Nanobody mutations against a bacterial putative restriction endonuclease domain-containing protein

Target sequence: MNLTIKDVERLQQNLQEEQHDYQIELQEGHILLMGPSDIESSEIGAQLIFLLKLWVNPRKLGRIFDSSGGFIMPNSDLRAPDVSFVAAARLKRTLRDFAELVPDLVVEIKSKTDRISKLEEKVKLFLELGARVGMLINPDELTVIVYRLHGEVEVLAGEDKLTIVELFPGWEVAISELWPPVFE

Starting nanobody, numbered sequentially along the chain: QVQLQESGGGLVMTGGSLRLSCAVSGRTFLITQLAWFRQAPGKEREFVSGMLPLLEKTYSADSVKDRFTISRDKTKNTVYLQMNSLKPEDTAVYYCAALTEGSITSEFRPEDYDYWGQGTQVTVSS

Structure prediction before any mutation:
Amino acid sequence: MNLTIKDVERLQQNLQEEQHDYQIELQEGHILLMGPSDIESSEIGAQLIFLLKLWVNPRKLGRIFDSSGGFIMPNSDLRAPDVSFVAAARLKRTLRDFAELVPDLVVEIKSKTDRISKLEEKVKLFLELGARVGMLINPDELTVIVYRLHGEVEVLAGEDKLTIVELFPGWEVAISELWPPVFE
Amino acid sequence: QVQLQESGGGLVMTGGSLRLSCAVSGRTFLITQLAWFRQAPGKEREFVSGMLPLLEKTYSADSVKDRFTISRDKTKNTVYLQMNSLKPEDTAVYYCAALTEGSITSEFRPEDYDYWGQGTQVTVSS
């Protein structure tokens, strides 16, 4: 017997009384409780959101979400990518609820405790379910891997330029801009 | 560490009832699943009845559905299994088990559980 989105909503209500820090996903009928991320992966996510919004917001291309946004997948999963983008035409008004759609861009950022192969599986699943572009950011290797339809994979490192022409024609940033700075 | 201690087992006639108790103690982790399993001689441990306390949902194996009921008393930190209309095939050692943190599922597989009690014998005579 599989758990459902209604079960997730009930769990959220009950966790509010006992422990508020868990993020919740529904994966193949199983609820996963996830604690807070390490601050490195959180900072990279914030930086990517900033770089994307600099381009997306003035051009009104769509909506960008952080790791707290929940999306209901066609397979009934509830997933919260670390960073996501939904084109304006697909979500003209925001929601005070989970969104029943697959984001156009989904991004996973490897934390200290993540296994890289599991994140790759998650990104590829998003593509199978309807995402147009997936990204896996690996701070351990200082790489970004871009997954596109039909098995296309691009590996970026160093000063390579990240582009996502399918969604953001003309936008580019150097991979080096993603990594947390060291201050003197 | 979570510690579990079962009690309430014994000998009962066919058609009778028993109520098993499982005292839950130790430092709290978030308990996401609680379940009763049983193991008859020569058989593998099998699911009897379980609950997802954070979802307030209960489940029972088809073989005991409508006869066995799992419940919890939060103030006593105790899990109960009310067993009615007992049959000889219900004879087994009954175990209480708990799962903490991580995944929540309605699949109650013995290999997924972190903490187990020592078991209590239930014998149903004809």
């Amino acid at each position: 017997m599989n758990l459902t989105i209604k079960d997730v909503e009930r769990l959220q209500q009950n966790l509010q009384e006992e422990q508020h820090d868990y993020q919740i996903e529904l994966q193949e009928g199983h609820i996963l409780l996830m604690g807070p991320s390490d601050i490195e992966s959180s900072e990279i996510g914030a930086q990517l959101i900033f770089l994307l919004k600099l381009w997306v917001n003035p051009r009104k291309l769509g909506r960008i979400f952080d790791s707290s946004g929940g999306f209901i997948m066609p397979n009934s999963d509830l997933r919260a990518p670390d960073v996501s983008f939904v084109a304006a035409a697909r979500l003209k008004r925001t929601l005070r609820d989970f969104a029943e759609l697959v984001p156009d861009l989904v991004v996973e950022i490897k934390s200290k405790t993540d296994r890289i192969s599991k994140l790759e599986e998650k990104v590829k699943l998003f593509l199978e379910l309807g995402a147009r572009v997936g990204m896996l950011i690996n701070p351990d290797e200082l790489t970004v891997i871009v997954y596109r339809l039909h098995g296309e994979v691009e590996v970026l490192a160093g000063e390579d330029k990240l582009t996502i022409v399918e969604l953001f024609p003309g936008w580019e940033v150097a991979i080096s801009e993603l990594w947390p700075p060291v201050f003197e | 560490q979570v510690q579990l201690q079962e009690s309430g087992g014994g000998l009962v006639m066919t058609g009778g009832s028993l109520r098993l108790s499982c005292a839950v103690s130790g430092r709290t982790f978030l308990i996401t699943q609680l379940a009763w399993f049983r193991q008859a001689p020569g058989k593998e441990r099998e699911f009897v009845s379980g609950m997802l306390p954070l979802l307030e949902k209960t489940y029972s194996a088809d073989s005991v559905k409508d006869r066995f009921t799992i419940s919890r008393d939060k103030t006593k930190n105790t899990v109960y299994l009310q067993m009615n209309s007992l049959k000889p095939e219900d004879t087994a050692v009954y175990y209480c088990a708990a799962l903490t943190e991580g995944s929540i599922t309605s699949e109650f597989r013995p290999e997924d559980y972190d903490y187990w009690g020592q078991g209590t014998q239930v014998t149903v005579s004809s």

All structures and changes in binding described here were computed, not measured.

Round 1. S106A, in the nanobody's CDR3, scored level with the starting design, which remained the running best. The serine had hydrogen-bonded to the backbone of target M1 and rested against that residue. Alanine kept only the packing, suggesting that the hydrogen bond contributed little.

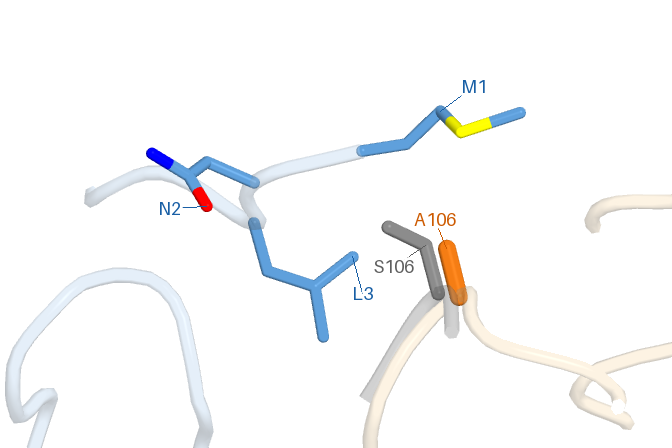
S106A near target M1, N2 and L3, with the old side chain in gray, the new one in orange and target residues in blue. Throughout, dashed lines are the polar contacts of just the one model drawn; the text goes by what most predictions agree on, which may be fewer bonds.

Round 2. S106G was neither favored nor disfavored by the calculation and was set aside. Glycine gave up both the hydrogen bond and the packing, only grazing target M1 and L3. The serine side chain thus seemed dispensable.

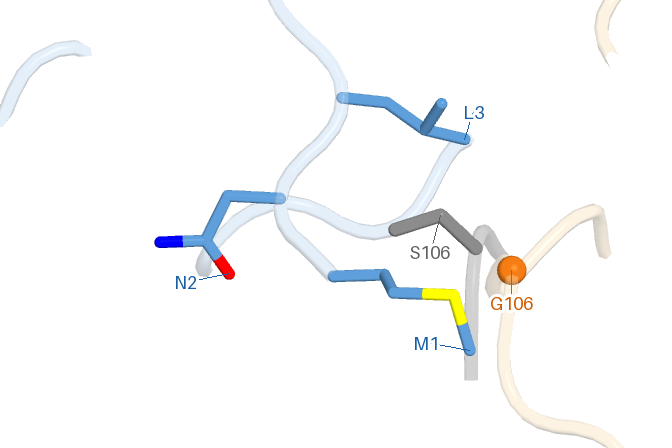
S106G beside target M1, N2 and L3.

Round 3. S103Y, also in CDR3, scored about the same as the running best and was not kept. Where serine had merely brushed the target's strand at H30, I31 and L32, tyrosine lay against H30 and L32. Meanwhile nanobody L30, in CDR1, lost contact with target L15, which may have offset the gain.

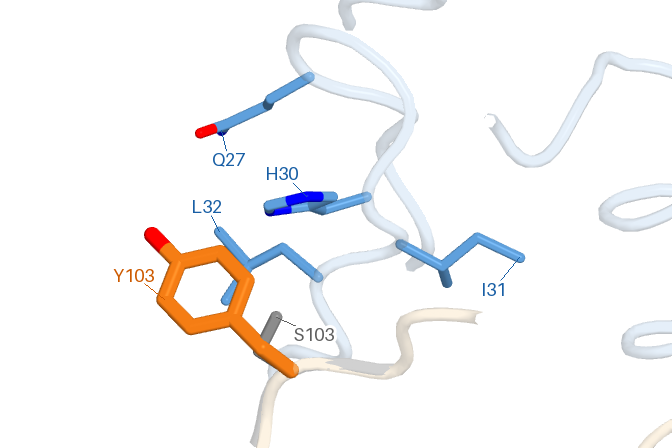
S103Y with target Q27, H30, I31 and L32.

Round 4. The CDR2 mutation L55Y gave a far poorer predicted binder and was dropped. Leucine had nestled against target L3, D7 and L11, with a backbone hydrogen bond to R10. The mutant could not be docked reliably; the aromatic ring was probably too large for this space beside the target's helix.

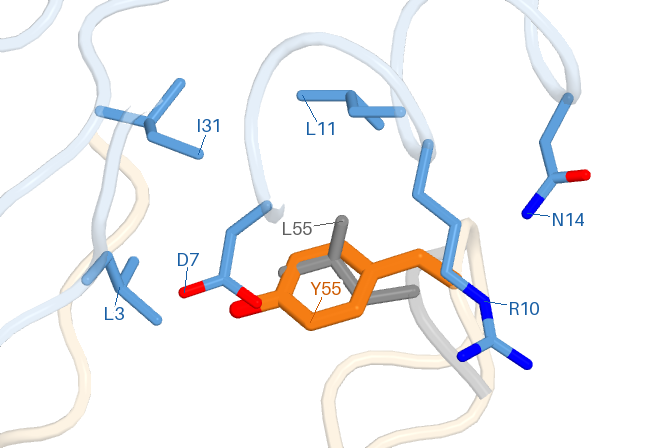
L55Y among target L3, D7, R10, L11, N14 and I31.

Round 5. L54T, in CDR2, was inferior by the score and was discarded. Leucine had covered L11 and L15 on the target's helix and made a backbone hydrogen bond to N14. With threonine the binding arrangement was uncertain. A short, polar side chain presumably covered those leucines poorly.

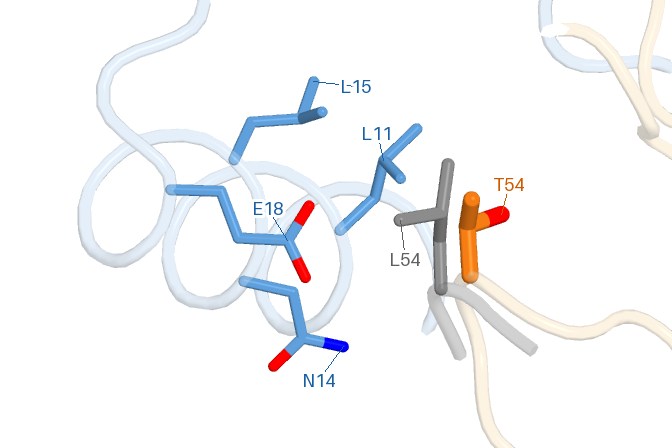
L54T facing target L11, N14, L15 and E18.

Round 6. L55V scored above the starting design and became the running best. Valine retained contact with target D7 and L11 but gave up L3 and the backbone hydrogen bond to R10. Nanobody L54 gained packing against target N14 and a backbone-to-backbone hydrogen bond with L11, and nanobody E56 came to rest against target R10, although nanobody I104 lost target L11. The smaller side chain may have let CDR2 settle more closely onto the helix.

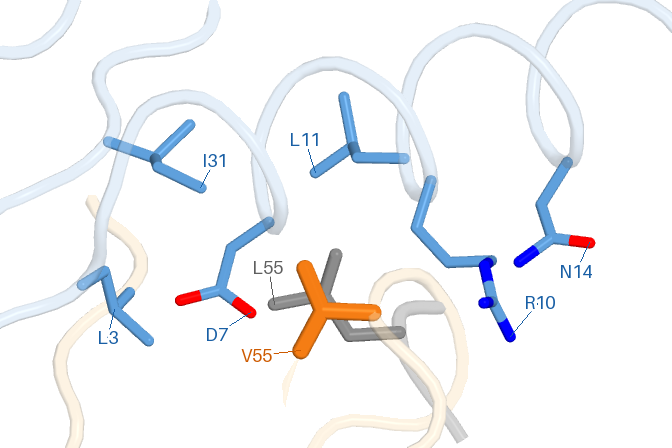
L55V among target L3, D7, R10, L11, N14 and I31.

Round 7. The calculation strongly disfavored L54K, and leucine stayed. It had been touching target L11, N14 and L15, with backbone hydrogen bonds to L11 and N14, whereas the lysine mutant had no dependable placement. Although target E18 lay nearby, putting a charge over the target's leucines was probably costly.

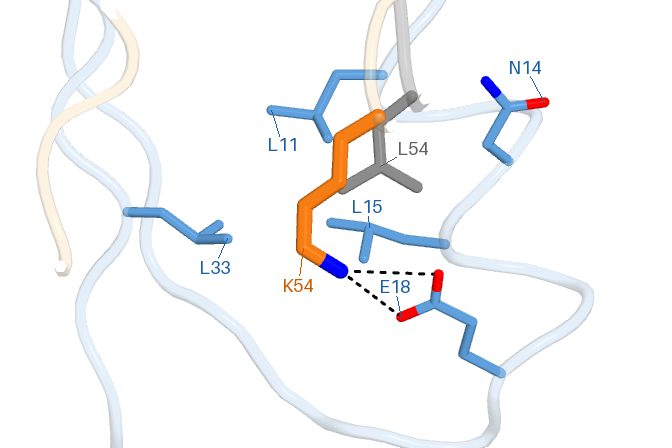
L54K with target L11, N14, L15, E18 and L33.

Round 8. P53G, in CDR2, scored below the running best and was not retained. Proline and glycine alike made only glancing contact with target N14, but the neighboring nanobody L54 lost its packing against that residue. Proline restricts backbone motion, so it may have held the loop in a useful shape.

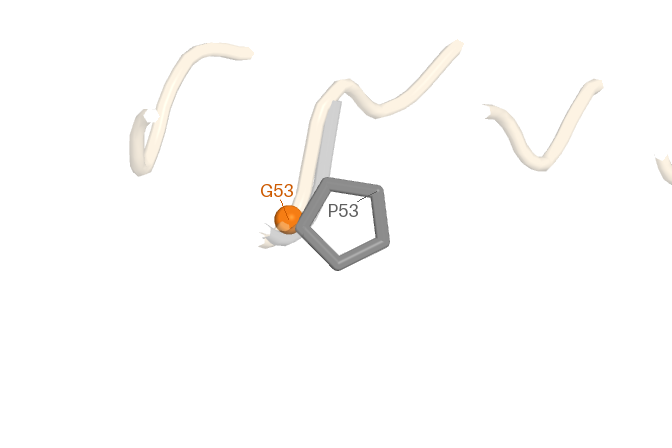
P53G, with no target residue close enough to be drawn.

Round 9. L54I was a poorer predicted binder and was set aside. Isoleucine kept the packing with target L11 and the backbone hydrogen bond to N14, but lost the packing with N14 and L15 and the backbone bond to L11. Since the two side chains are isomers, shape was the likely cause: isoleucine, like threonine, branches close to the backbone.

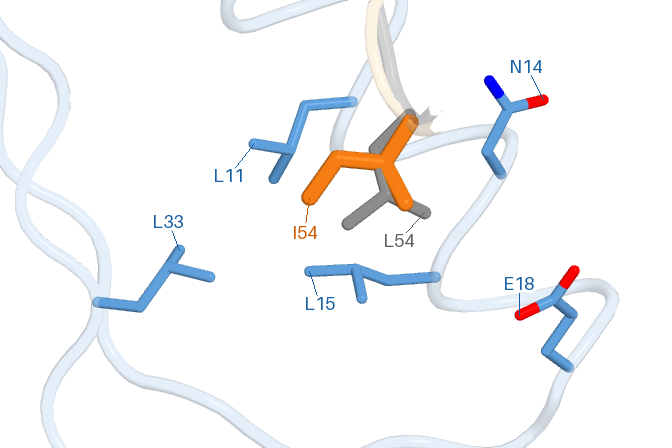
L54I with target L11, N14, L15, E18 and L33.

Round 10. V55S scored far below the running best, so valine remained. It had sat against target D7 and L11, while the serine mutant yielded no trustworthy complex. Taken with the leucine and tyrosine results, this suggested that the site needed a side chain both compact and nonpolar.

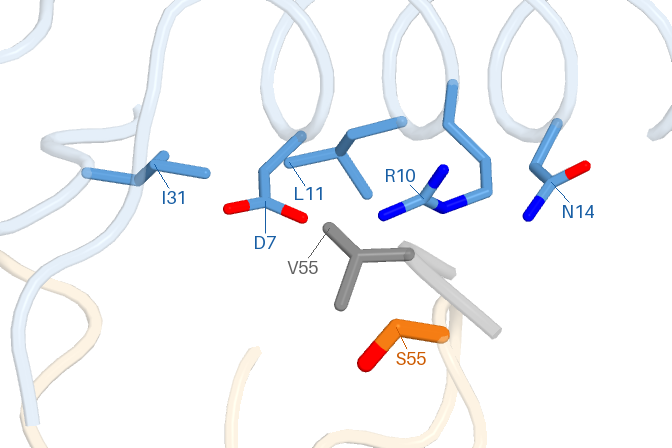
V55S near target D7, R10, L11, N14 and I31.

Round 11. S103V left the score essentially unchanged and was not adopted. Valine, like serine, only skimmed target H30, I31 and L32. With tyrosine also neutral, this position appeared tolerant.

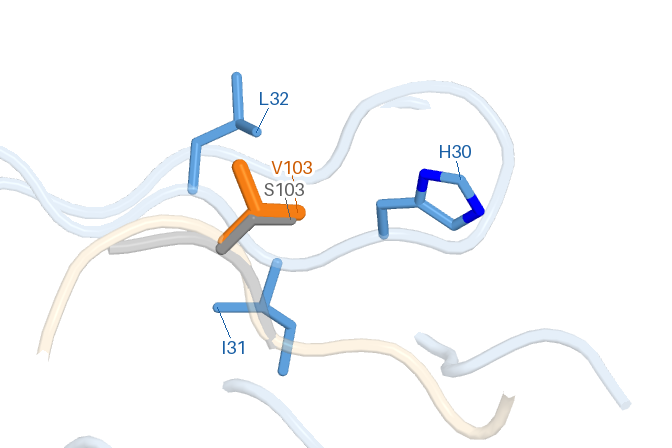
S103V alongside target H30, I31 and L32.

Round 12. I104W, in CDR3, was greatly inferior by the score and was rejected. Isoleucine had fitted against target I31 and L33, its backbone hydrogen-bonded to that of I31. The tryptophan mutant could not be positioned with confidence. Its bulky rings probably overfilled the site and disturbed the backbone pairing.

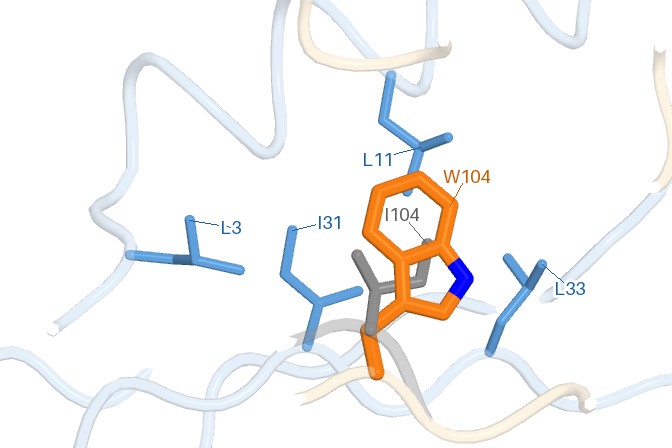
I104W among target L3, L11, I31 and L33.

Round 13. S106Y was disfavored by the calculation and was not kept. Tyrosine traded serine's hydrogen bond to the target M1 backbone for packing against M1 and L3, while nanobody L54 lost its packing with target N14. Alanine and glycine had shed the same bond without penalty, so bulk was the likelier problem.

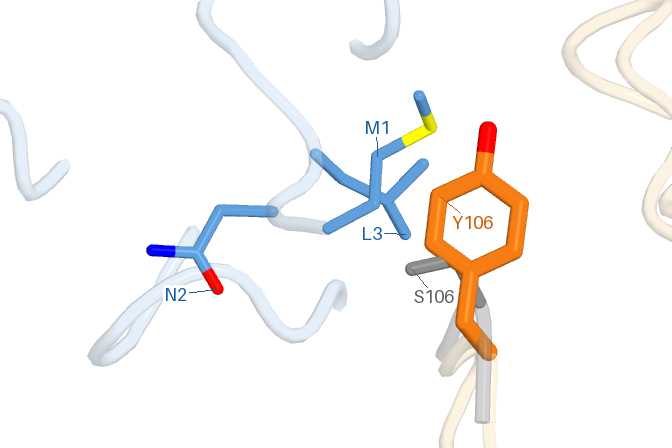
S106Y beside target M1, N2 and L3.

Round 14. E107A, in CDR3, gave a poorer predicted binder, and glutamate was retained. Neither residue contacted the target consistently, though nanobody L54 again lost its packing with target N14. The contacts offered no clear explanation; an indirect effect on loop shape was possible.

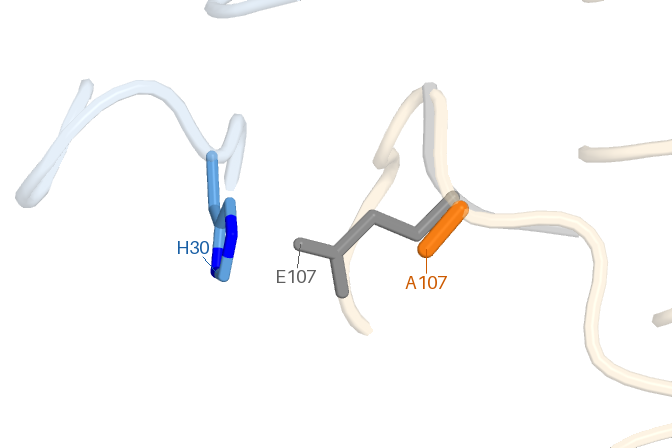
E107A with target H30.

Round 15. L54Y was superior by the score and joined V55 in the running best. Tyrosine preserved leucine's packing with target L11, N14 and L15 and the backbone hydrogen bond to N14, though not the one to L11. It also reached target E18, resting against it and forming a hydrogen bond. The ring plausibly covered the nonpolar surface that threonine, lysine and isoleucine suited less well, while carrying a hydroxyl out to the acidic residue.

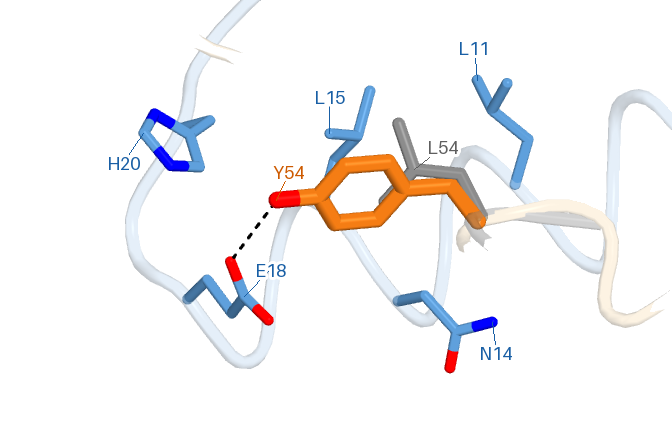
L54Y facing target L11, N14, L15, E18 and H20.

Round 16. E56Q, in CDR2, was on a par with the running best by the score and was not carried forward. Glutamine still leaned on target R10 but lacked glutamate's salt bridge to it and hydrogen bond to N14. Those polar links apparently added little, perhaps because water competed for them.

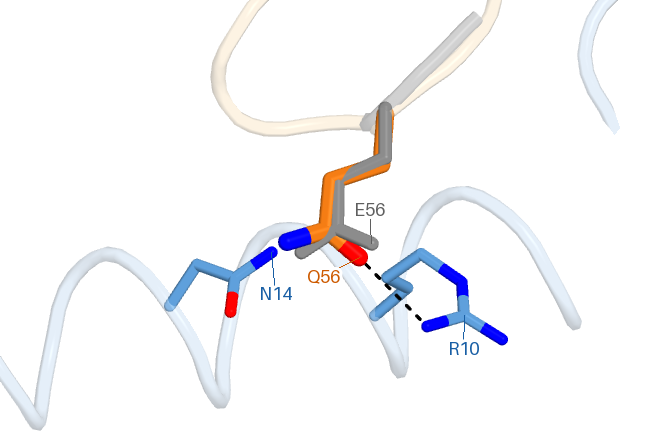
E56Q near target R10 and N14.

Round 17. G102L, in CDR3, was favored by the calculation and entered the running best. Glycine had offered only a backbone-to-backbone hydrogen bond with target L33. Leucine kept that bond and added packing against target Y22 and L33, probably filling a nonpolar space that glycine had left empty.

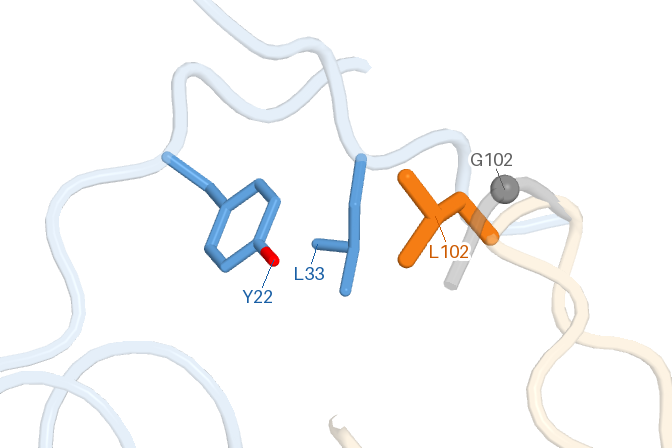
G102L against target Y22 and L33.

The best design overall carried L54Y, L55V and G102L. It was a far better predicted binder than the starting nanobody, and its interface was modelled with confidence.

Final sequence: QVQLQESGGGLVMTGGSLRLSCAVSGRTFLITQLAWFRQAPGKEREFVSGMLPYVEKTYSADSVKDRFTISRDKTKNTVYLQMNSLKPEDTAVYYCAALTELSITSEFRPEDYDYWGQGTQVTVSS

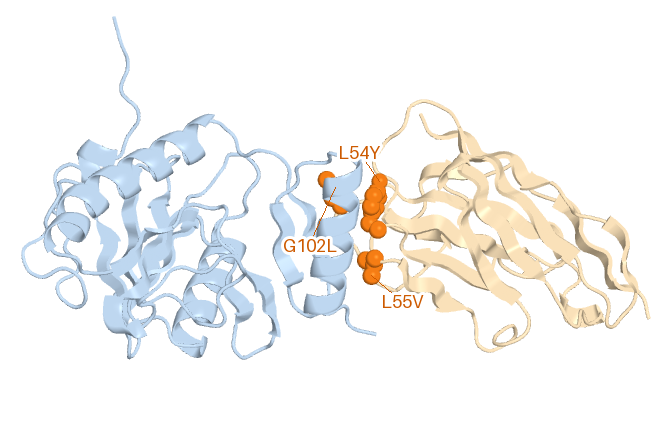
The final complex, with the target in pale blue, the nanobody in pale orange and the side chains that differ from the start as orange spheres.

The predictions favored a binder that gripped the target's helix with CDR2 and its strand with CDR3. On the helix, nanobody position 54 did best with tyrosine, spanning target L11, N14 and L15 and hydrogen-bonding to E18. Position 55 called for a compact nonpolar side chain, valine, against target D7 and L11. On the strand, nanobody L102 and I104 combined backbone hydrogen bonds to target L33 and I31 with aliphatic packing over Y22, I31 and L33. Further contacts, never tested by mutation, included nanobody L30 with target L15, H20 and Y22, nanobody K57 in a salt bridge with target D7, and nanobody T105 with target H30.

The calculation disfavored threonine, isoleucine or lysine at nanobody position 54, tyrosine or serine at 55, tryptophan at 104 and tyrosine at 106. It also favored keeping nanobody P53 and E107, despite their scant contact with the target. There was latitude at position 103, for small residues at 106 and for glutamine at 56. Overall, the predictions favored nonpolar side chains matched in size and shape to each site, with the backbone pairing along the strand left intact.